Binder design against a winged helix-turn-helix transcriptional regulator

The target is a winged helix-turn-helix transcriptional regulator from Eubacteriales.

Target sequence: MREISSRNNPCYCINLRRAANSITKFYDKMFEGTGLTASQFSLLSGIKFMEPCSNAKLADYAKLDRSTITRNLKILKERGYIINSSKNESRESQVSLTDLGQEKIESCSVLWNEAQKSIEEKVGSENIKQLRKLLEFIEKL

Starting minibinder: MSAERKKELKRLFMEYAEKVIKERGDSADIIEALMSGYHYLSGVINNPVSWEELRNQFEYYGFDEFLKEILKQ

This is the structural model for those sequences.
Amino acid sequence: MREISSRNNPCYCINLRRAANSITKFYDKMFEGTGLTASQFSLLSGIKFMEPCSNAKLADYAKLDRSTITRNLKILKERGYIINSSKNESRESQVSLTDLGQEKIESCSVLWNEAQKSIEEKVGSENIKQLRKLLEFIEKL
Amino acid sequence: MSAERKKELKRLFMEYAEKVIKERGDSADIIEALMSGYHYLSGVINNPVSWEELRNQFEYYGFDEFLKEILKQ
């Protein structure tokens, strides 16, 4: 093997960011046929458990800025997966799943499980266990 | 497993999830665990795995109580 592994960047932050980007691309490719990104699937799934829920609640859940949430919710709404659930004055706009959105979650869950299995096979079950522990430590810094 | 049992398991998980949210709140960590558990359950229903594997994953998510309930069968 020619050693081109120029991945020896000593900065832990850059290395972690590059790894996160790579695995995100892998999941996005798995969802490619669905028309959803992995982020949009996650958002749709979160709505299932929090509905009716506001943009603010979803932004907090997804750890995304408000403009990104607004754009993604517009897309999901245009595709018929969510609707506004606040019919009157309530307070702030809230969203809930449609039946089509529920069906989309179920089909995408299959792909999510395939992606999970592929990662476990490529990385190795023992390495995945260690990775989970390391990520927990990193998140507590 | 039968289609009817699959629907029942998902319904039971959603009932459990509502209870968890009511009792512990809906922080991102709780919602992420619930959605991941739900998606994993959906995969298990479509592609059976051993009871030990199911137990390990649901113990990881913190859903031991749900496991005890479905295993009483």
């Amino acid at each position: 093997m020619r050693e081109i592994s120029s991945r020896n960047n000593p900065c832990y932050c850059i290395n972690l960011r590059r790894a996160a980007n790579s695995i995100t691309k892998f999941y996005d490719k798995m969802f490619e046929g669905t028309g959803l990104t992995a982020s949009q699937f996650s958002l749709l799934s979160g709505i299932k458990f929090m509905e009716p829920c506001s943009n603010a609640k979803l932004a907090d859940y997804a750890k995304l800025d408000r403009s990104t949430i607004t754009r993604n919710l517009k897309i999901l709404k245009e595709r018929g997966y969510i609707i506004n659930s606040s019919k009157n004055e309530s307070r702030e706009s809230q969203v809930s799943l449609t039946d089509l959105g529920q069906e989309k979650i179920e089909s995408c869950s299959v792909l999510w499980n395939e992606a999970q299995k592929s990662i476990e096979e490529k990385v190795g079950s023992e390495n995945i266990k260690q990775l989970r522990k390391l990520l927990e430590f990193i998140e507590k810094l | 497993m039968s289609a009817e049992r699959k629907k029942e398991l998902k319904r039971l998980f959603m009932e459990y999830a509502e209870k968890v949210i009511k009792e512990r709140g809906d922080s991102a960590d709780i919602i992420e665990a619930l959605m991941s558990g739900y998606h994993y359950l959906s995969g298990v229903i479509n592609n059976p795995v051993s009871w030990e594997e199911l137990r390990n994953q649901f113990e990881y998510y913190g859903f031991d109580e749900f496991l005890k309930e479905i295993l009483k069968q």

Every statement about binding here comes from a prediction of the interface, so structures and outcomes alike are computed, not measured.

1. The starting design is the first reference. Its I21, in helix 1, only grazes the target's F49. What does the mutation I21D do? Result: A large predicted loss, with no reliable placement of the binder. So slight a contact hardly explains this; a charge in place of a hydrophobic side chain may disturb the binder's own helix packing.

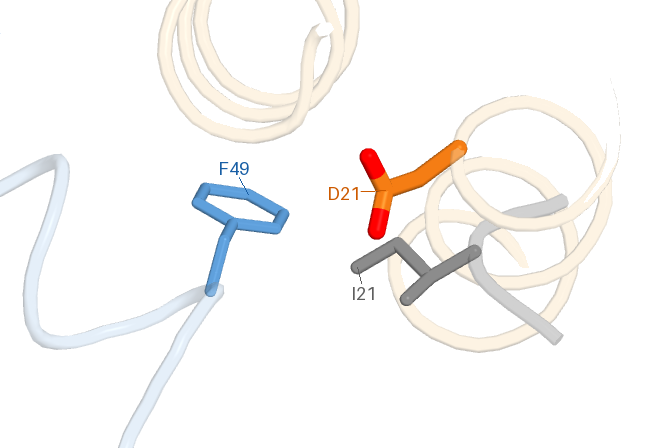
I21D near target F49, with the old side chain gray, the new one orange and target residues blue. Only one of the repeated predictions is pictured each time, with dashes for its possible hydrogen bonds; some don't hold up in repeat predictions, and the text doesn't count them.

2. In binder helix 2, E32 rests against target Y61, and Y40 brushes target W112 and N113. How does E32Y/Y40L compare? Result: Predicted affinity is essentially unchanged, and the reference stays. Y32 keeps the Y61 contact and adds a hydrogen bond to its backbone, while L40 settles against W112. Added contacts need not bring a net benefit.

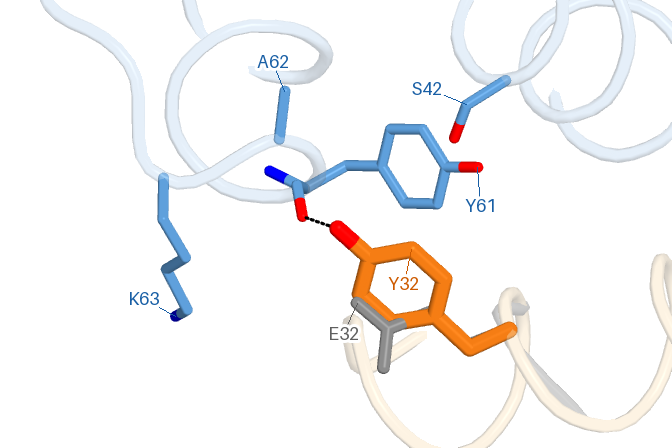
E32Y with target S42, Y61, A62 and K63.

3. Binder I21 lies at the edge of target F49. What follows from I21L? Result: No appreciable change in predicted binding, so I21 remains. Leucine touches F49 just as lightly, and binder Y38 gains a hydrogen bond to target Q102. Set beside I21D, this suggests that hydrophobic character matters more here than exact shape.

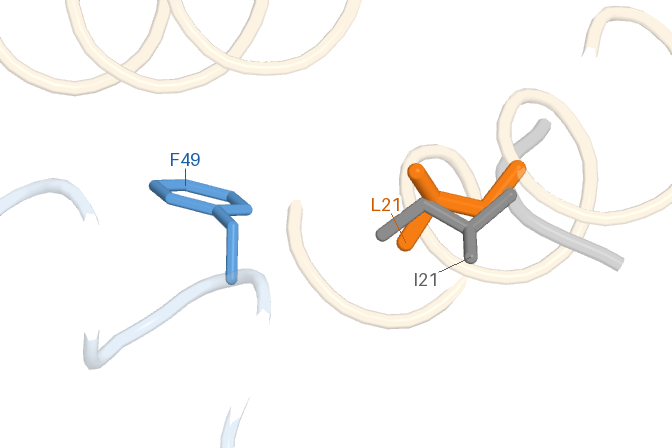
I21L beside target F49.

4. Binder F13 lies against target F49, which I21 grazes. H39, in helix 2, contacts target F41, S109 and W112, hydrogen-bonds to S45 and S109, and has a backbone hydrogen bond with N113. How does F13L/I21F/H39L fare? Result: It is predicted to impair binding severely, and no dependable complex emerges. Leucine cannot make histidine's side-chain hydrogen bonds, but the lost ring at 13 or the added bulk at 21 could also be responsible.

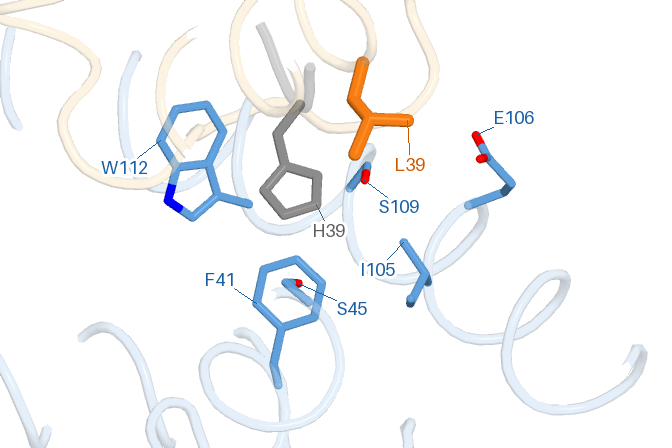
H39L among target F41, S45, S109 and W112.

5. Binder H39 sits between target S45 and S109, hydrogen-bonding to both. What happens with H39N alone? Result: Predicted affinity decreases. N39 still meets F41 and W112 and bonds to S109, but gives up its S45 bond and its packing against S109, while the backbone bond with N113 passes to binder Y40. The smaller side chain probably fills the site less well in this setting.

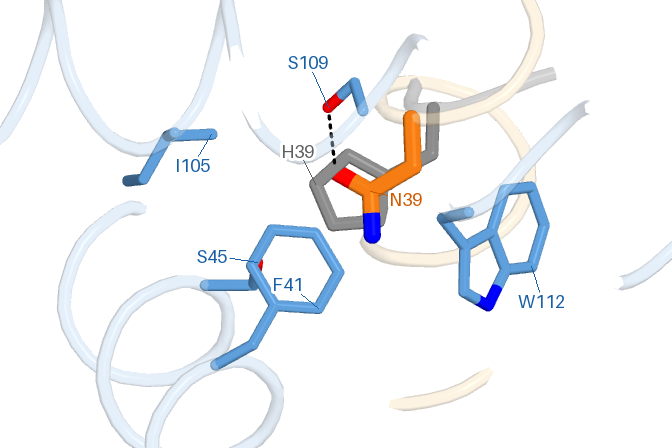
H39N with target F41, S45, S109 and W112.

6. Along binder helix 2, A28 touches target Y61, M35 lies against target S42, S45 and F49, and H39 bonds to target S45 and S109. What is expected of A28S/M35E/H39N? Result: The predicted loss is large, and the binder's position becomes uncertain. It is a steeper drop than with H39N alone. Glutamate at 35 is a plausible cause, since burying a charge beside F49 would be costly, though it is not tested separately.

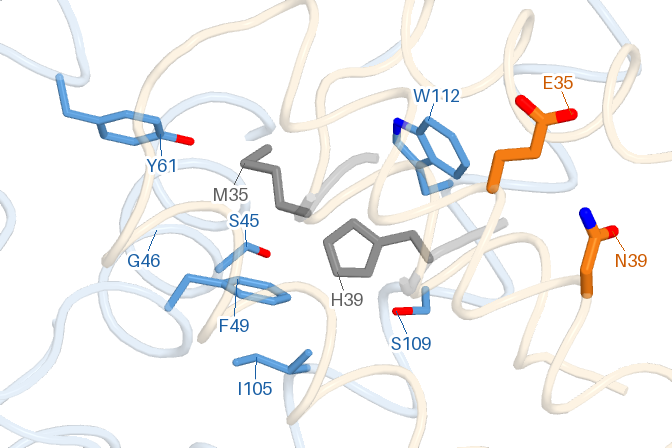
H39N and M35E with target S45, F49, S109 and W112.

7. In binder helix 1, F13 and M14 both contact target F49, M14 also reaches K48, and I21 skims F49. Where does F13P/M14W/I21K lead? Result: Predicted affinity falls sharply, with no trustworthy docking. Each mutation offers a possible reason: proline disrupts helices, tryptophan may crowd the interface, and lysine puts a charge at a hydrophobic position.

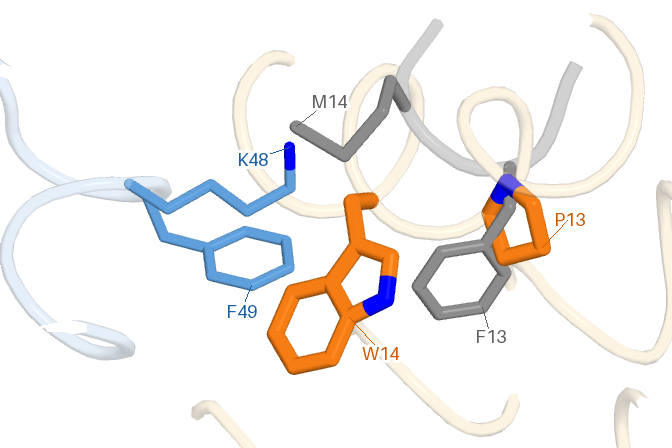
M14W and F13P near target K48 and F49.

8. Binder K10 forms a salt bridge with target E106, M14 lies against target K48 and F49, and Y60, in helix 3, rests on target R132. What does K10L/M14L/Y60W do? Result: The candidate is predicted to impair binding. L14 keeps methionine's partners and W60 adds K129, but L10 loses the target. Binder F13 also leaves F49, and Y38 trades its E106 contacts for a hydrogen bond to Q102. The losses around E106 and F49 seem to outweigh the additions.

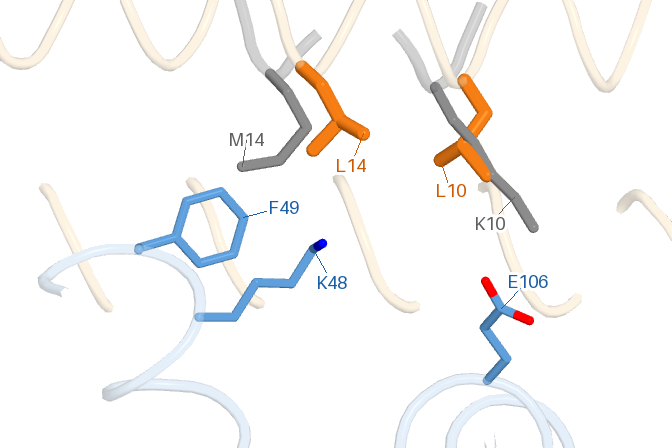
M14L and K10L with target K48, F49 and E106.

9. Binder A28 touches target Y61, H39 sits among target F41, S45, S109 and W112, and F63, in helix 4, has no lasting target contact. How does A28S/H39N/F63A compare? Result: A predicted loss. S28 only brushes target D60, Y61 and K63, and A63 stays out of contact. N39 retains histidine's hydrogen bonds but again stops packing against S109. New contacts from the binder's Y60 and Y61 do not compensate. The looser fit at 39 may contribute, as may a binder core weakened by removing F63.

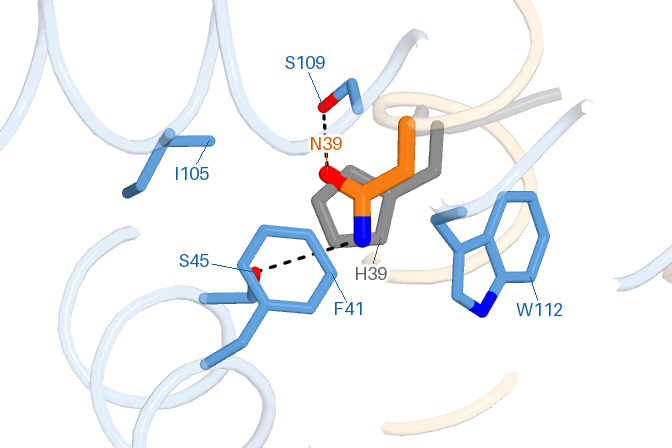
H39N surrounded by target F41, S45, S109 and W112.

10. Binder A17 contacts target F49. Y38, in helix 2, lies against target K48, F49 and E106 and hydrogen-bonds to E106, while Q57, in helix 3, grazes target R132. What comes of A17S/Y38V/Q57A? Result: Predicted affinity decreases greatly, and the complex cannot be modelled with confidence. Valine has neither tyrosine's reach nor its hydroxyl, which makes Y38V a suspect, although the other mutations may share the blame.

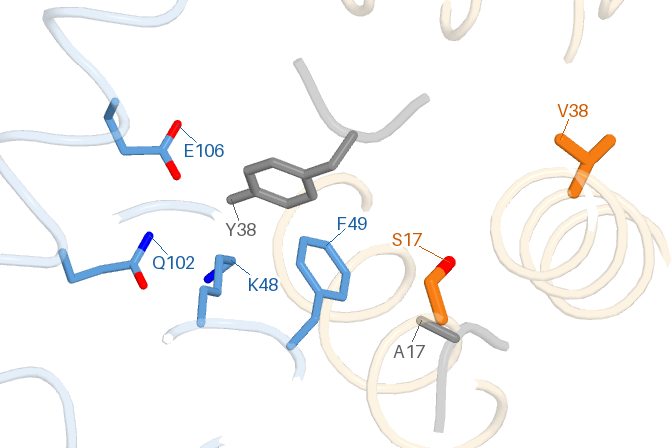
Y38V and A17S with target K48, F49, Q102 and E106.

11. Binder K10 pairs with target E106, F13 leans on target F49, and Y40 lightly touches target W112 and N113. What is the effect of K10E/F13L/Y40I? Result: Binding is predicted to be heavily impaired, with no convincing arrangement of the two chains. E10 would face a like charge at E106, and L13 removes a ring from beside F49. Either could matter, and Y40I cannot be cleared.

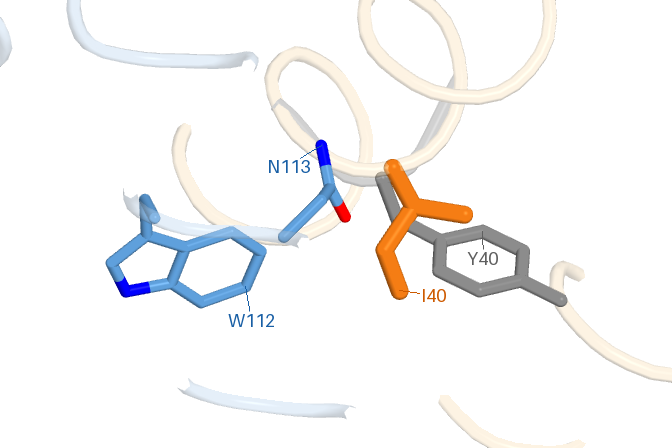
Y40I near target W112 and N113.

12. Binder M35 extends against target S42, S45 and F49. What does M35A do? Result: It is predicted to improve binding, and this candidate becomes the reference. A35 keeps S45 and F49 and lets go of S42. A likely reading is that space is tight here, and a small nonpolar side chain lets helix 2 seat more comfortably.

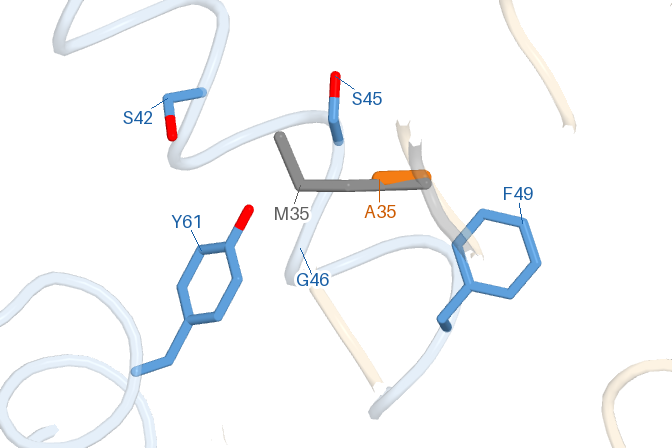
M35A with target S42, S45, G46 and F49.

13. In the new reference, binder F13 contacts target F49, the binder's S42 in helix 2 skims target E106 and S109, and its loop residue V49 touches target N113. How does F13Y/S42L/V49A fare? Result: Predicted affinity increases, and all three mutations carry forward. Y13 keeps F49, L42 fits against E106 and S109, and A49 drops out of contact. Binder D26 adds a backbone hydrogen bond with target K57, and Y38 bonds to Q102 but no longer packs against E106. Leucine may fill a gap left by serine, though its share is not isolated.

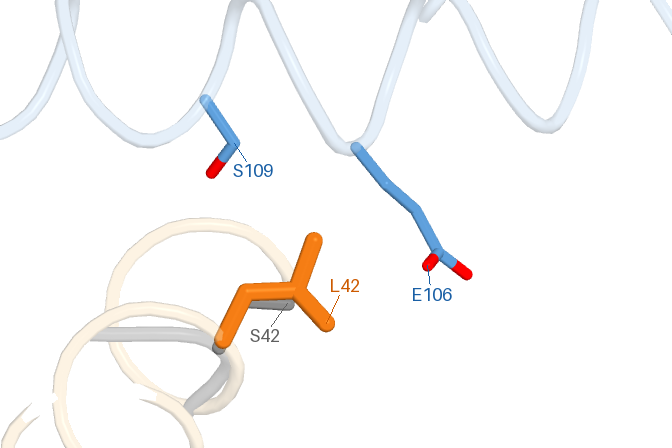
S42L beside target E106 and S109.

14. Binder Q57 now hydrogen-bonds to target E120 and R132. What follows from Q57L? Result: A large predicted loss, so glutamine stays. L57 makes no persistent target contact. Leucine is similar in size but cannot donate or accept side-chain hydrogen bonds, so this charged patch appears to need a polar partner.

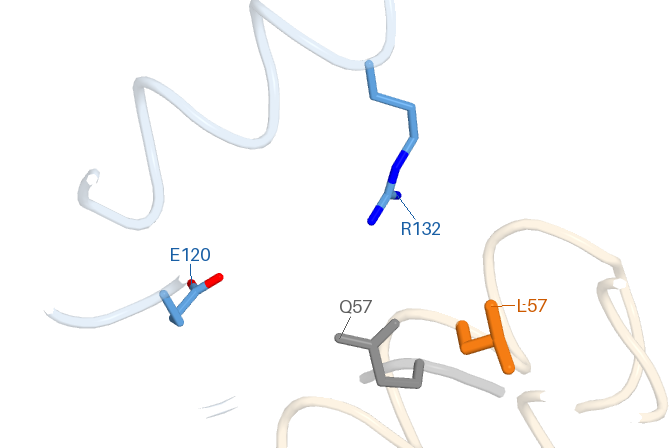
Q57L with target E120 and R132.

15. Binder Y13 rests on target F49, M14 on target K48 and F49, and L42 on target E106 and S109. What happens with Y13S/M14E/L42V? Result: Predicted affinity drops steeply. E14 forms a salt bridge with K48, but neither it nor S13 reaches F49, and V42 retains only S109. Binder A35 also loses S45, and D26 its backbone bond with K57. The new charge pair apparently cannot replace so much hydrophobic cover.

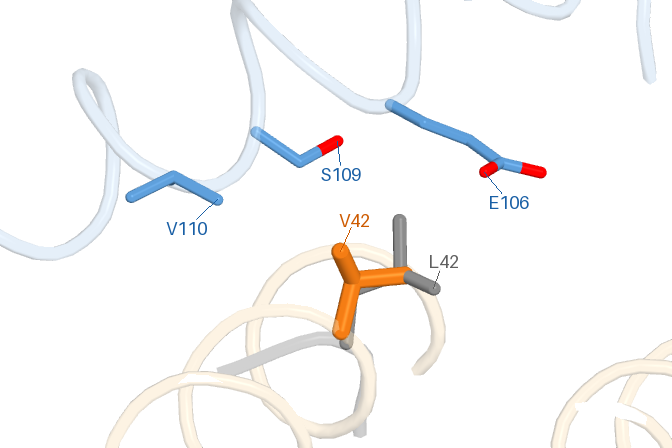
L42V with target E106, S109 and V110.

16. Binder H39 contacts target F41, S109 and W112 and hydrogen-bonds with S45, S109 and N113, while the binder's loop residue P48 has no regular target partner. What is expected of H39N/P48A? Result: A predicted gain makes this candidate the reference. N39 keeps all the packing, including S109, and bonds with S45 and N113, though no longer with S109. A48 and binder N46 now meet target V110, and N46 bonds to E106, while Y38 loses its bonds to Q102 and E106. Removing proline may let the loop approach the target. Since H39N alone gave a predicted loss in the starting design, its effect may depend on its neighbors, or P48A may outweigh it.

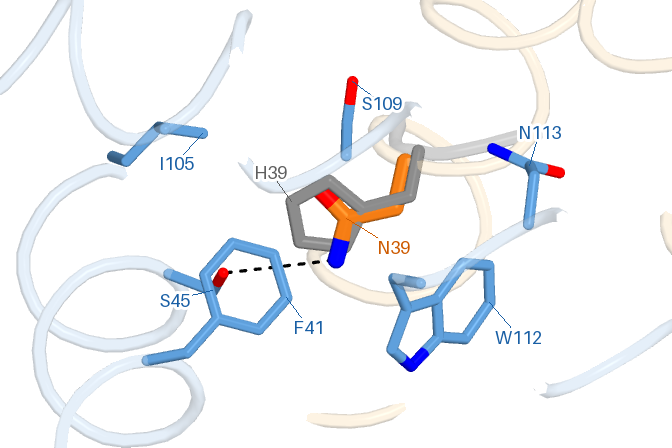
H39N with target F41, S45, S109, W112 and N113.

17. Binder S36, in helix 2, touches target W112. What does S36N do? Result: Predicted binding holds about level, and the reference is kept. N36 makes the same contact, and its amide finds no new partner on the target. Either small polar residue seems acceptable.

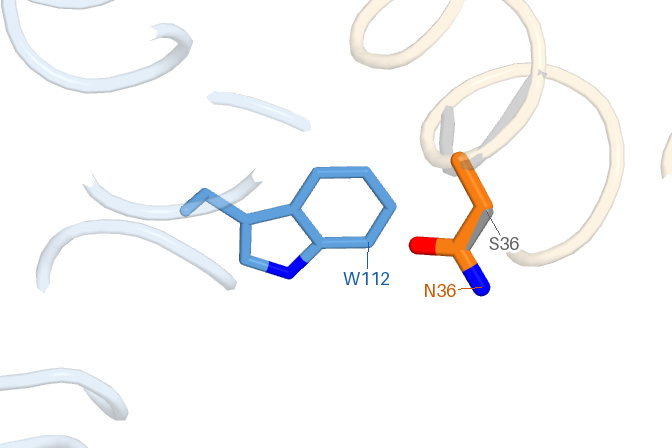
S36N beside target W112.

18. Binder Y13 lies against target F49. How does Y13E compare? Result: This single mutation is predicted to impair binding drastically, leaving no credible bound model. A carboxylate is a poor partner for a phenyl ring. Together with the predicted losses for candidates carrying leucine, proline or serine here, this suggests that position 13 favors an aromatic side chain.

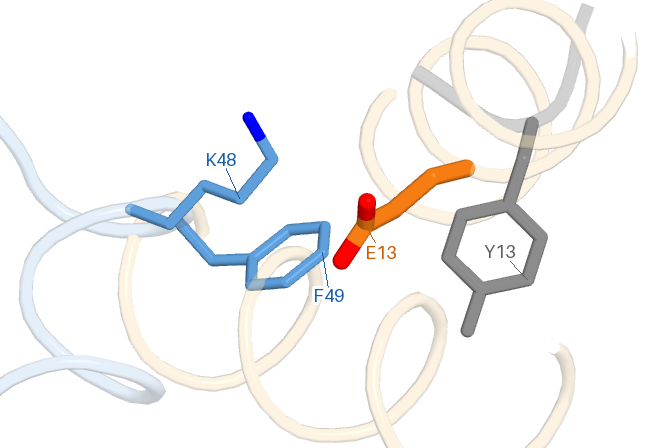
Y13E near target K48 and F49.

19. Binder A28 contacts target Y61, I45 at the end of helix 2 grazes target E106, and F58 in helix 3 has no consistent target contact. What comes of A28S/I45A/F58M? Result: Predicted affinity is little changed, and the reference stands. S28 keeps Y61 and hydrogen-bonds to target K63, neither A45 nor M58 engages the target, and binder E53 gains a salt bridge with target K117. These polar links may be too exposed to add much, or may be offset by the other changes.

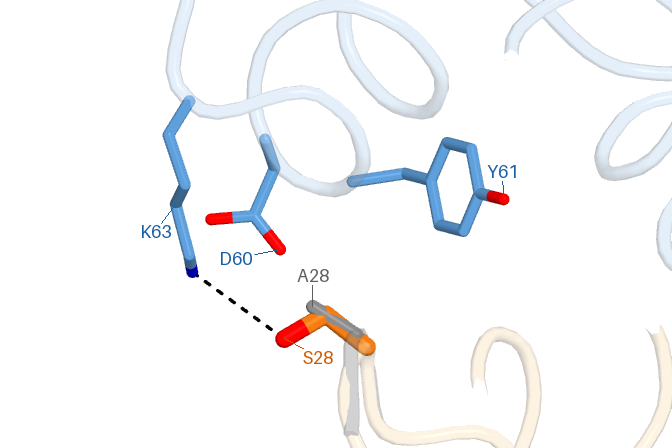
A28S with target D60, Y61 and K63.

The best design overall is candidate 16, which carries F13Y/M35A/H39N/S42L/P48A/V49A and shows a large predicted gain over the start, with a confidently modelled interface.

Final sequence: MSAERKKELKRLYMEYAEKVIKERGDSADIIEALASGYNYLLGVINNAASWEELRNQFEYYGFDEFLKEILKQ

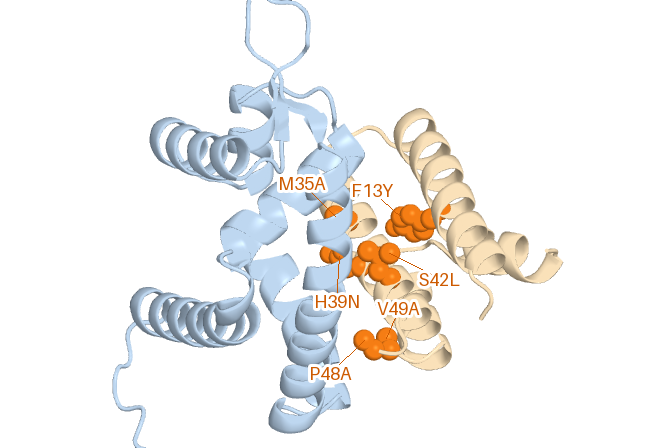
The whole final complex, with the target pale blue, the binder pale orange and side chains that differ from the start as orange spheres.

The predictions favor a largely nonpolar surround for target F49, supplied by binder Y13, M14, A17, I31, L34, A35 and Y38. Within it they favor an aromatic ring at 13 and alanine over methionine at 35, with isoleucine or leucine nearby at 21. Binder A28 and I31 extend this surface to target Y61.

At the target's F41, S45, S109 and W112, the predictions favor a polar residue at binder position 39 that both fits closely and hydrogen-bonds: histidine, or asparagine in the right surroundings. The best design also sets L42 against target I105, E106 and S109, and A48 against V110, although each arrived with other mutations. Among the polar contacts, binder Q57 with target R132 has the clearest support. Binder K10 and N46 engage target E106, D26 pairs with target K57, Y40 bonds to target Q116, and Y60 meets target R132 and E136.

The predictions weigh against acidic residues at binder positions 13 and 21, and against leucine at 57. Less directly, they disfavor charges at 14 and 35, proline within helix 1, a shorter side chain at 38, and giving up the lysine at 10. They favor preserving the cover over target F49 ahead of adding hydrogen bonds or salt bridges at the rim.